Side-chain replacements in a minibinder for a DUF5082 protein

The target is a DUF5082 domain-containing protein from Cyanobacteriota.

Target sequence: MSKESYKNKMDSIKRDIARKRAEITSWNDKIKDCQAKKKQQREYYSKLIKAARDSSSKASHRSTMNSSLKSIDYSIASYRSNIANIKRGIESLQTALKNTQEAYKKVK

Starting binder sequence: SLSEDELEEKVFSLQSEVSKLADEIMDNLSEEQAEKVQKLIHKFYDRIEEQDNKDFALQAFKLLKILLDRLGNDDDVDFDEFEEELEELEQ

The predicted pose of the binder on its target:
């Protein structure tokens, strides 16, 4: 394998890692959006519960908020799983990069 | 001594506090731990809704808060113990 071939392989691996890191950033942004939505839901239902006339209406609002927060939690869990998978892929690419760099050094 | 309205507002306030605390804690957990914690929290929510009892809800959310506080302090947490304590509250 030529020195040029090793360099091209290293450059390709570096680009793949950079792309995967950008994907992680995108998933983290989606998680932050979800957490902001959860905060908005808690604030919204706080207003509804304070305005409700009786305990039954307050309990209904709390139950509806619970369902909304659970739905958002499932989305967050999915996004965290995506991030974990991407991180494992980056670890594999980092190992491949290190091995390719070592091989490159051996070529005259 | 609390009216039904006051009791329901207290349950809501505690549930909202627990939800906020969970969001703050879960970002610092491993994926595996975060999944276990979320499943346990949702199991508590389901049992609270099933029991339809405000005193049970208060005690269950207090128990969840203890769990989350321990996780926030990096304490070792036995999730099965918390599930057993939830079951004891039902009896």
């Amino acid at each position: 394998m030529s020195k040029e071939s090793y360099k091209n392989k290293m450059d390709s691996i570096k680009r793949d890692i950079a792309r995967k890191r950008a994907e992680i950033t995108s998933w983290n942004d989606k998680i932050k959006d979800c957490q902001a939505k959860k905060k908005q839901q808690r604030e919204y239902y706080s207003k509804l519960i304070k305005a409700a006339r009786d305990s039954s209406s307050k309990a209904s609002h709390r139950s509806t908020m619970n369902s909304s927060l659970k739905s958002i939690d499932y989305s967050i869990a999915s996004y965290r799983s995506n991030i974990a998978n991407i991180k494992r892929g980056i670890e594999s690419l980092q190992t491949a990069l290190k091995n390719t760099q070592e091989a490159y050094k051996k070529v005259k | 001594s609390l009216s039904e309205d006051e009791l329901e507002e207290k349950v809501f306030s505690l549930q909202s506090e627990v939800s906020k605390l969970a969001d703050e804690i879960m970002d610092n957990l491993s994926e595996e731990q975060a999944e276990k914690v979320q499943k346990l929290i949702h199991k508590f929510y389901d049992r609270i809704e099933e029991q339809d009892n405000k005193d049970f809800a208060l005690q269950a959310f207090k128990l969840l808060k203890i769990l989350l506080d321990r996780l926030g302090n990096d304490d070792d947490v036995d999730f099965d113990e918390f599930e057993e304590e939830l079951e004891e509250l039902e009896q």

All structures and outcomes described here come from computation, and no affinity has been measured.

The first design makes three replacements in the binder, Ser16→Ile, Met26→Ile and Glu31→Asp, which together are predicted to strengthen binding. Ser16, in the first helix, only grazes target Arg42, whereas isoleucine rests against both Arg42 and Met65. Position 26 remains at the fringe of target Arg80, and the shorter Asp31 loses its contact with target Ala84. The added nonpolar contact at 16 is the likeliest benefit, although it is not tested alone. This design becomes the incumbent, the best so far and the basis for further replacements.

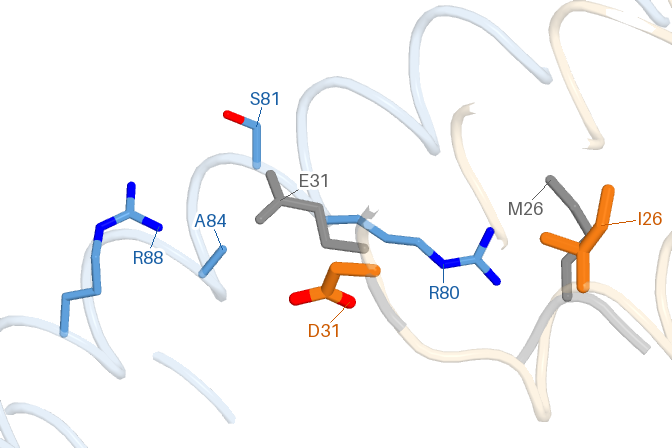
Glu31→Asp and Met26→Ile near target Arg80 and Ala84, with old side chains in gray, new ones in orange and target residues in blue. Dashes in these pictures mark polar contacts in a single prediction; the text goes by what most predictions agree on, which may be fewer bonds.

With Glu4→Asp, Glu9→Asn and Phe12→Trp, the next design ranks level with the incumbent, which stays. Asp4 still hydrogen-bonds to target Ser55, and Asn9 trades a salt bridge with target Lys58 for a hydrogen bond. Trp12 occupies the same patch as phenylalanine, formed by target Tyr45, Ser46, Ile49, Arg62 and Met65. The larger ring fits but finds no new partner.

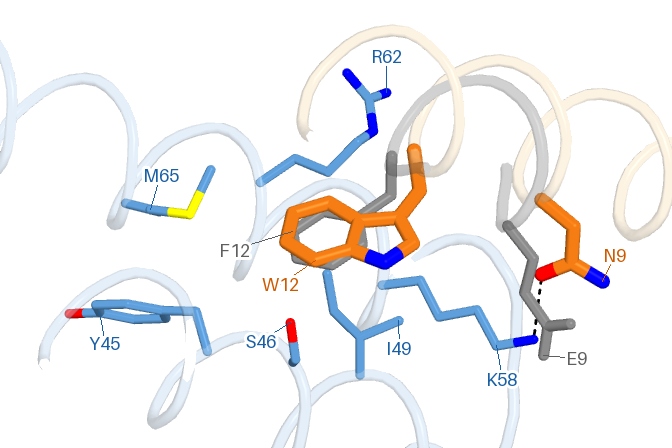
Phe12→Trp and Glu9→Asn beside target Tyr45, Ile49, Lys58, Arg62 and Met65.

Combining Glu8→Ala, Val11→Ala and His42→Glu is expected to hurt badly. Binder Glu8 lies against target Lys58 and Ala59 and forms a salt bridge with Arg62, on which binder Val11 also rests. The alanines give up nearly all of this. In the second helix, Glu42 hydrogen-bonds to target Tyr74 but loses the histidine's contacts with Lys70 and Asp73. Either site could account for the decline.

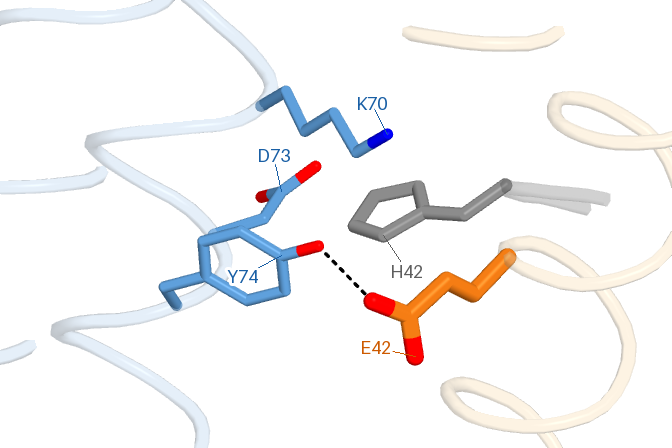
His42→Glu beside target Lys70, Asp73 and Tyr74.

Val11→Ile, Ile16→Asp and Asp46→Glu give a design that ranks far worse. No reliable bound arrangement emerges, so only the old contacts can guide interpretation. Aspartate at 16 would put a charge where isoleucine covers target Met65, a plausible penalty even with Arg42 nearby. Lengthening binder Asp46 might also disturb its salt bridge with target Lys70.

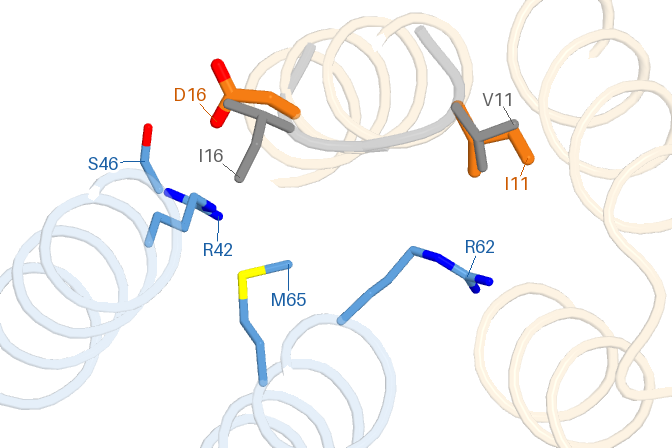
Ile16→Asp and Val11→Ile with target Arg42, Ser46, Arg62 and Met65.

The replacements Asp5→Glu, Leu7→Ile and Glu8→Asp look conservative, and they are predicted to weaken binding greatly. Glu5 loses the aspartate's salt bridge to target Lys58, while position 7 has no lasting contact before or after. Asp8 keeps the bridge to target Arg62, but leaves Ala59 and settles against Ser55. Preserving charge is not enough here, perhaps because side-chain length sets how this end of the helix sits.

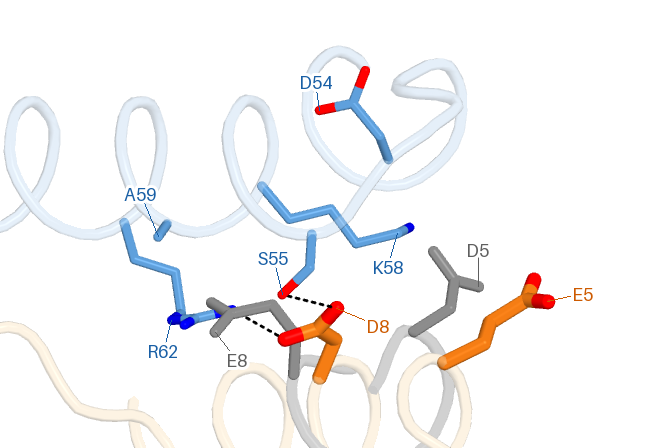
Glu8→Asp and Asp5→Glu near target Ser55, Lys58, Ala59 and Arg62.

A design carrying Glu8→Met, His42→Tyr and Glu49→Gln also ranks much worse. Methionine is long enough to lie against target Lys58 and Arg62 but cannot form a salt bridge. Tyr42 retains only the contact with target Lys70, losing Asp73 and Tyr74, and Gln49 loses the hydrogen bond to target Ser63. Length without charge may be insufficient at position 8, though the other losses could contribute.

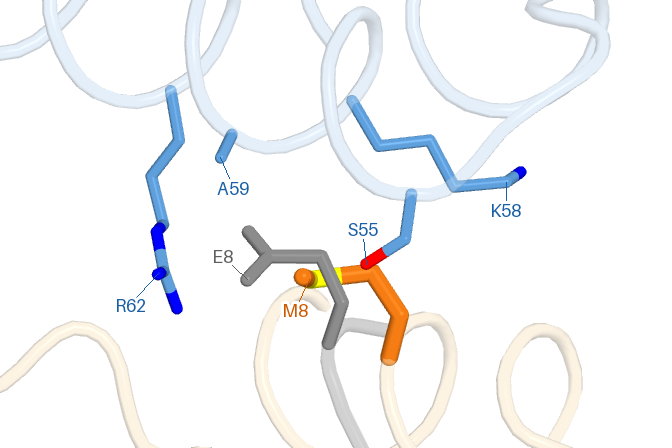
Glu8→Met among target Ser55, Lys58, Ala59 and Arg62.

Asp27→Met, Glu49→Ser and Lys54→Arg leave predicted binding about the same. Each removes a polar interaction: the salt bridge from position 27 to target Arg80, and the hydrogen bonds from 49 to target Ser63 and from 54, in the third helix, to target Ser55. The backbone of binder Ile26 and Leu29 now hydrogen-bonds to Arg80, which may compensate. The lost interactions appear dispensable, but with no gain the incumbent stands.

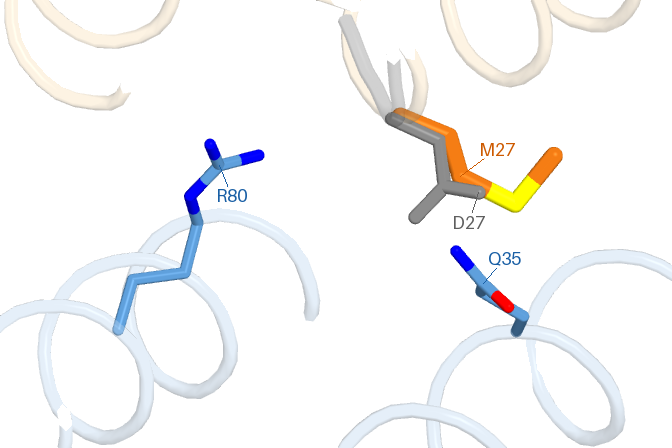
Asp27→Met beside target Gln35 and Arg80.

Next come Asp23→Asn, Tyr45→Lys and Asp46→Asn, which are expected to hurt severely. The binder cannot be placed on the target with confidence. In the incumbent, Asp23 forms salt bridges with target Lys38 and Arg42, Asp46 pairs with target Lys70, and binder Tyr45 lies against Asn66 and Lys70. Neutralizing both acids and adding a lysine near Lys70 probably spoils the charge match with this basic surface.

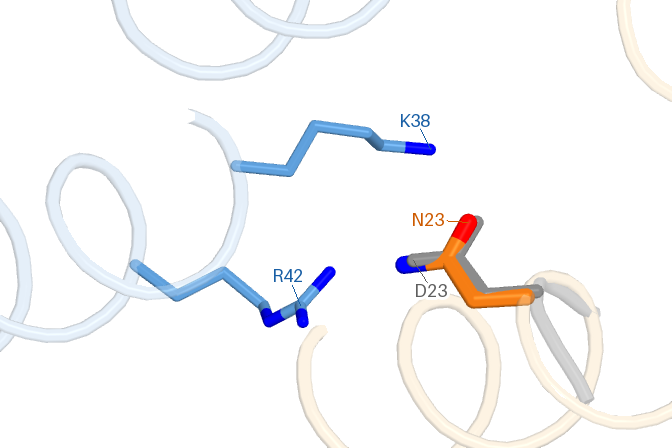
Asp23→Asn, overlaid on the incumbent's pose, with target Lys38 and Arg42.

For Glu9→Lys, Asp27→Leu and Tyr45→His, the ranking hardly moves, and the incumbent is kept. Lys9 gives up the salt bridge to target Lys58. Leu27 rests on target Gln35, while binder Asp31 takes over the pairing with Arg80. His45 hydrogen-bonds to target Asn66 but no longer reaches Lys70. Since even a charge reversal is tolerated at position 9, not every acid facing Lys58 seems necessary.

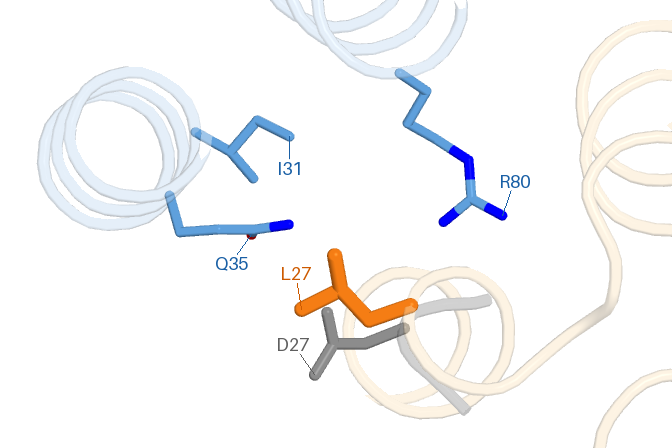
Asp27→Leu near target Ile31, Gln35 and Arg80.

Introducing Glu8→Ala, Tyr45→Ser and Ile66→Lys is predicted to weaken binding sharply. Ala8 again only brushes target Arg62, and the neighboring binder Asp5 again loses its hold on Lys58. Ser45 is too small to keep the tyrosine's contacts with target Asn66 and Lys70, and binder position 66 has no persistent contact in either form. The repeated pattern suggests that Glu8 helps position its neighbors.

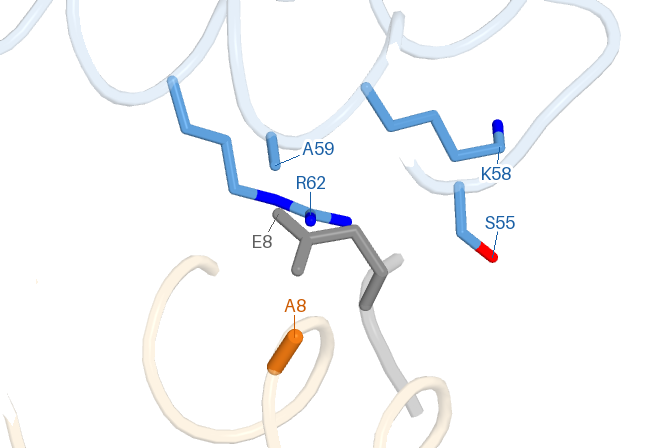
Glu8→Ala with target Ser55, Lys58, Ala59 and Arg62.

The combination of Val11→Ile, Gln15→Met and Lys20→Glu is expected to help. Ile11 keeps the contact with target Arg62, and Met15 lies across Arg62 and Met65 while extending to Asn66. Glu20 turns a like-charge encounter with target Arg42 into a salt bridge. Both nonpolar coverage and charge pairing plausibly contribute, though their shares cannot be separated. The result also suggests that Ile11 was not the trouble when it accompanied Asp16 and Glu46. All three replacements are carried forward in a new incumbent.

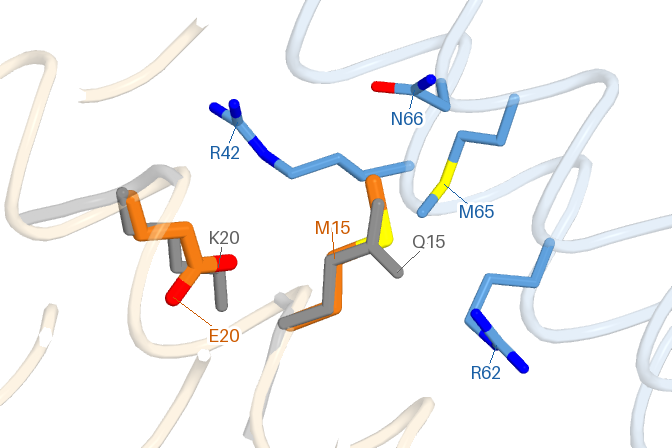
Gln15→Met and Lys20→Glu beside target Arg42, Arg62, Met65 and Asn66.

On this background, Glu8→Ala, Ala34→Val and Glu49→Ser rank far worse. There is no dependable model of the complex from which to read new contacts. Binder Ala34 had no regular partner on the target, and Ser49 was tolerated earlier, so suspicion falls on the loss of Glu8 and its salt bridge to target Arg62.

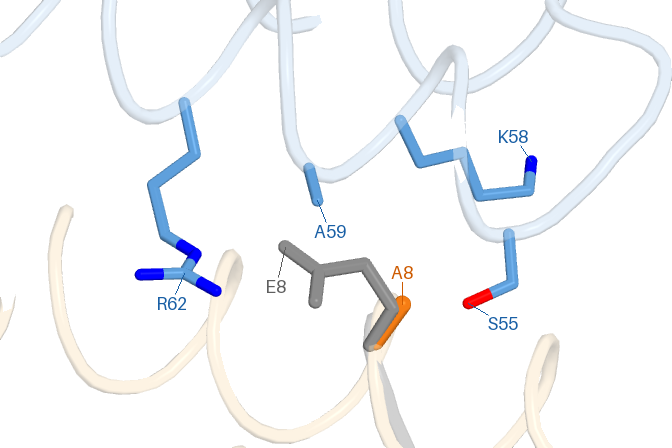
Glu8→Ala, superimposed on the incumbent's pose, near target Lys58, Ala59 and Arg62.

Phe12→Gly, Ala34→Val and Ile66→Lys produce no clear change in predicted binding and are not retained. Glycine gives up most of the ring's broad contact, only skimming target Ile49, Arg62 and Met65. Val34 gains a contact with target Arg80, binder Ile16 reaches Ser46, and Lys66 stays clear of the interface. These small gains do not readily explain why losing the ring costs so little. The tolerance of Val34 and Lys66 does strengthen the case against Ala8 in the designs where they accompanied it.

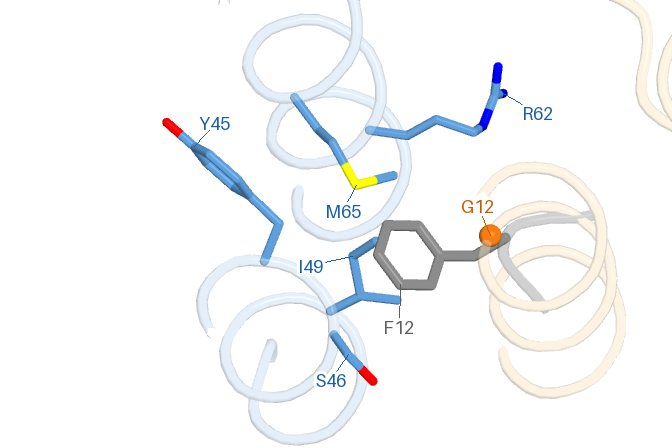
Phe12→Gly facing target Tyr45, Ser46, Ile49, Arg62 and Met65.

A design with Ile26→Met, Tyr45→Asp and Glu49→Asp ranks alongside the incumbent without displacing it. Met26 makes fuller contact with target Arg80, and Asp45 keeps the tyrosine's contact with target Asn66. Asp49 retains the hydrogen bond to target Ser63, adding another to Asn66 and a salt bridge to Arg62. The extra interactions bring no evident advantage, and binder position 45 appears not to need an aromatic ring.

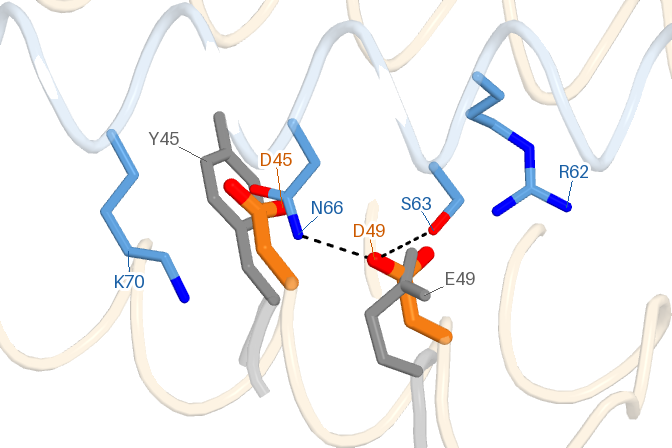
Glu49→Asp and Tyr45→Asp near target Arg62, Ser63, Asn66 and Lys70.

Glu8→Asp, Ile26→Leu and Glu49→Lys are predicted to weaken binding markedly. The modelled placement is too uncertain to assign contacts. Position 26 had only a glancing contact with target Arg80, so the other replacements are likelier causes. Shortening Glu8 may disturb its fit against target Lys58, Ala59 and Arg62, while Lys49 would replace a hydrogen-bond partner of Ser63 with a positive charge near Arg62.

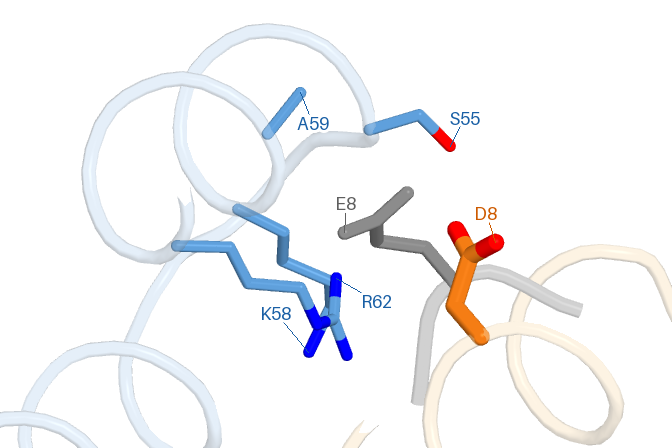
Glu8→Asp, laid onto the incumbent's pose, with target Ser55, Lys58, Ala59 and Arg62.

Making Glu20→Asp, Ile26→Val and Asp27→Asn is expected neither to help nor to hurt, so the incumbent remains. Asp20 preserves the salt bridge to target Arg42, suggesting that either acid can serve there. Val26 touches target Gln35 and Arg80 only lightly, and Asn27 exchanges the Arg80 salt bridge for a hydrogen bond to Gln35. This end of the first helix again proves accommodating.

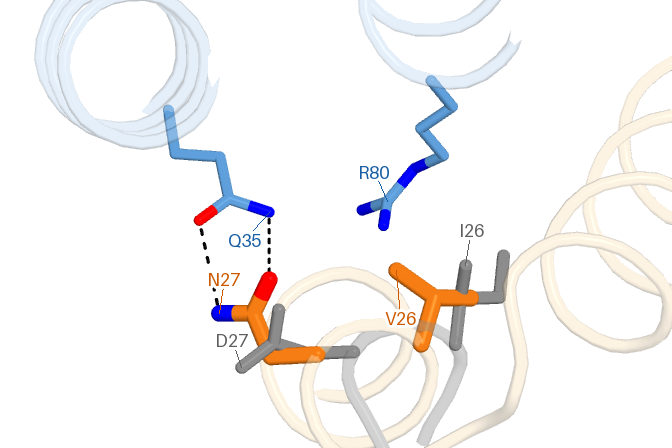
Asp27→Asn and Ile26→Val beside target Gln35 and Arg80.

With Asp5→Lys, Glu8→Thr and Lys54→Gly, the design ranks much worse. Lys5 loses the salt bridge to target Lys58 and brings a like charge to its vicinity. Thr8 lies against target Ser55 and Lys58 but no longer engages Ala59 or Arg62, and Gly54 loses the hydrogen bond to Ser55. Removing both acids from this basic patch is the most plausible cause.

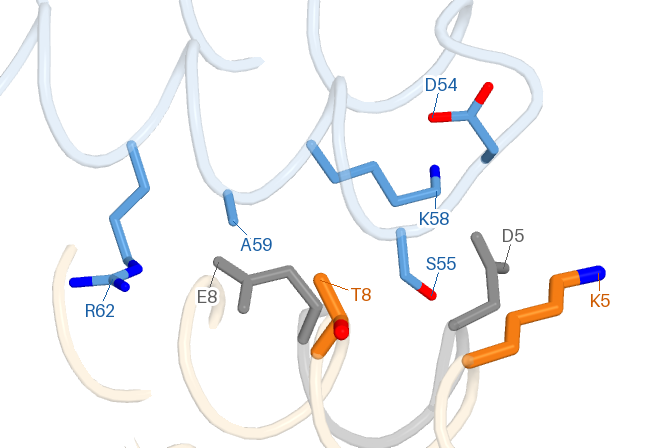
Glu8→Thr and Asp5→Lys near target Asp54, Ser55, Lys58, Ala59 and Arg62.

The best design overall is therefore the incumbent carrying Val11→Ile, Gln15→Met, Ser16→Ile, Lys20→Glu, Met26→Ile and Glu31→Asp. It ranks better than the starting binder, and its interface is predicted with confidence.

Final binder sequence: SLSEDELEEKIFSLMIEVSELADEIIDNLSDEQAEKVQKLIHKFYDRIEEQDNKDFALQAFKLLKILLDRLGNDDDVDFDEFEEELEELEQ

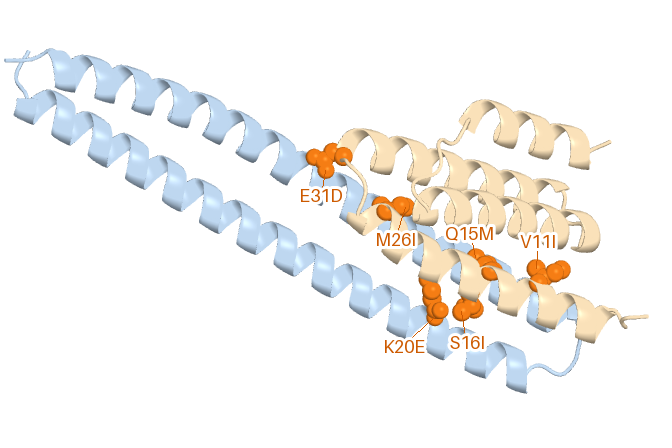
The whole final complex, with the target in pale blue, the binder in pale orange and side chains that differ from the start as orange spheres.

Against this target, the predictions favor a first helix that combines acidic and nonpolar side chains. The strongest case is for glutamate at binder position 8, lying against target Lys58 and Ala59 and pairing with Arg62. Every design with alanine, aspartate, methionine or threonine there ranks far worse, although each carries other replacements too. The better designs also place isoleucine at 11 and 16 and methionine at 15, covering target Arg42, Arg62 and Met65, and gain an acid at 20 to meet Arg42.

It is prudent to keep binder Asp5, Asp23 and Asp46 opposite target Lys58, Lys38 and Arg42, and Lys70 respectively, and binder His42 against Lys70, Asp73 and Tyr74. The evidence for these is weaker, since they change only alongside other suspect replacements. Binder positions 9, 12, 26, 27, 45 and 49 allow more variety, even though Phe12 makes extensive contact. The predictions argue against altering Glu8, putting a charge at 16, or removing several acids from the face that meets the target's lysines and arginines, and they give reason for caution with lysine at 5, 45 or 49.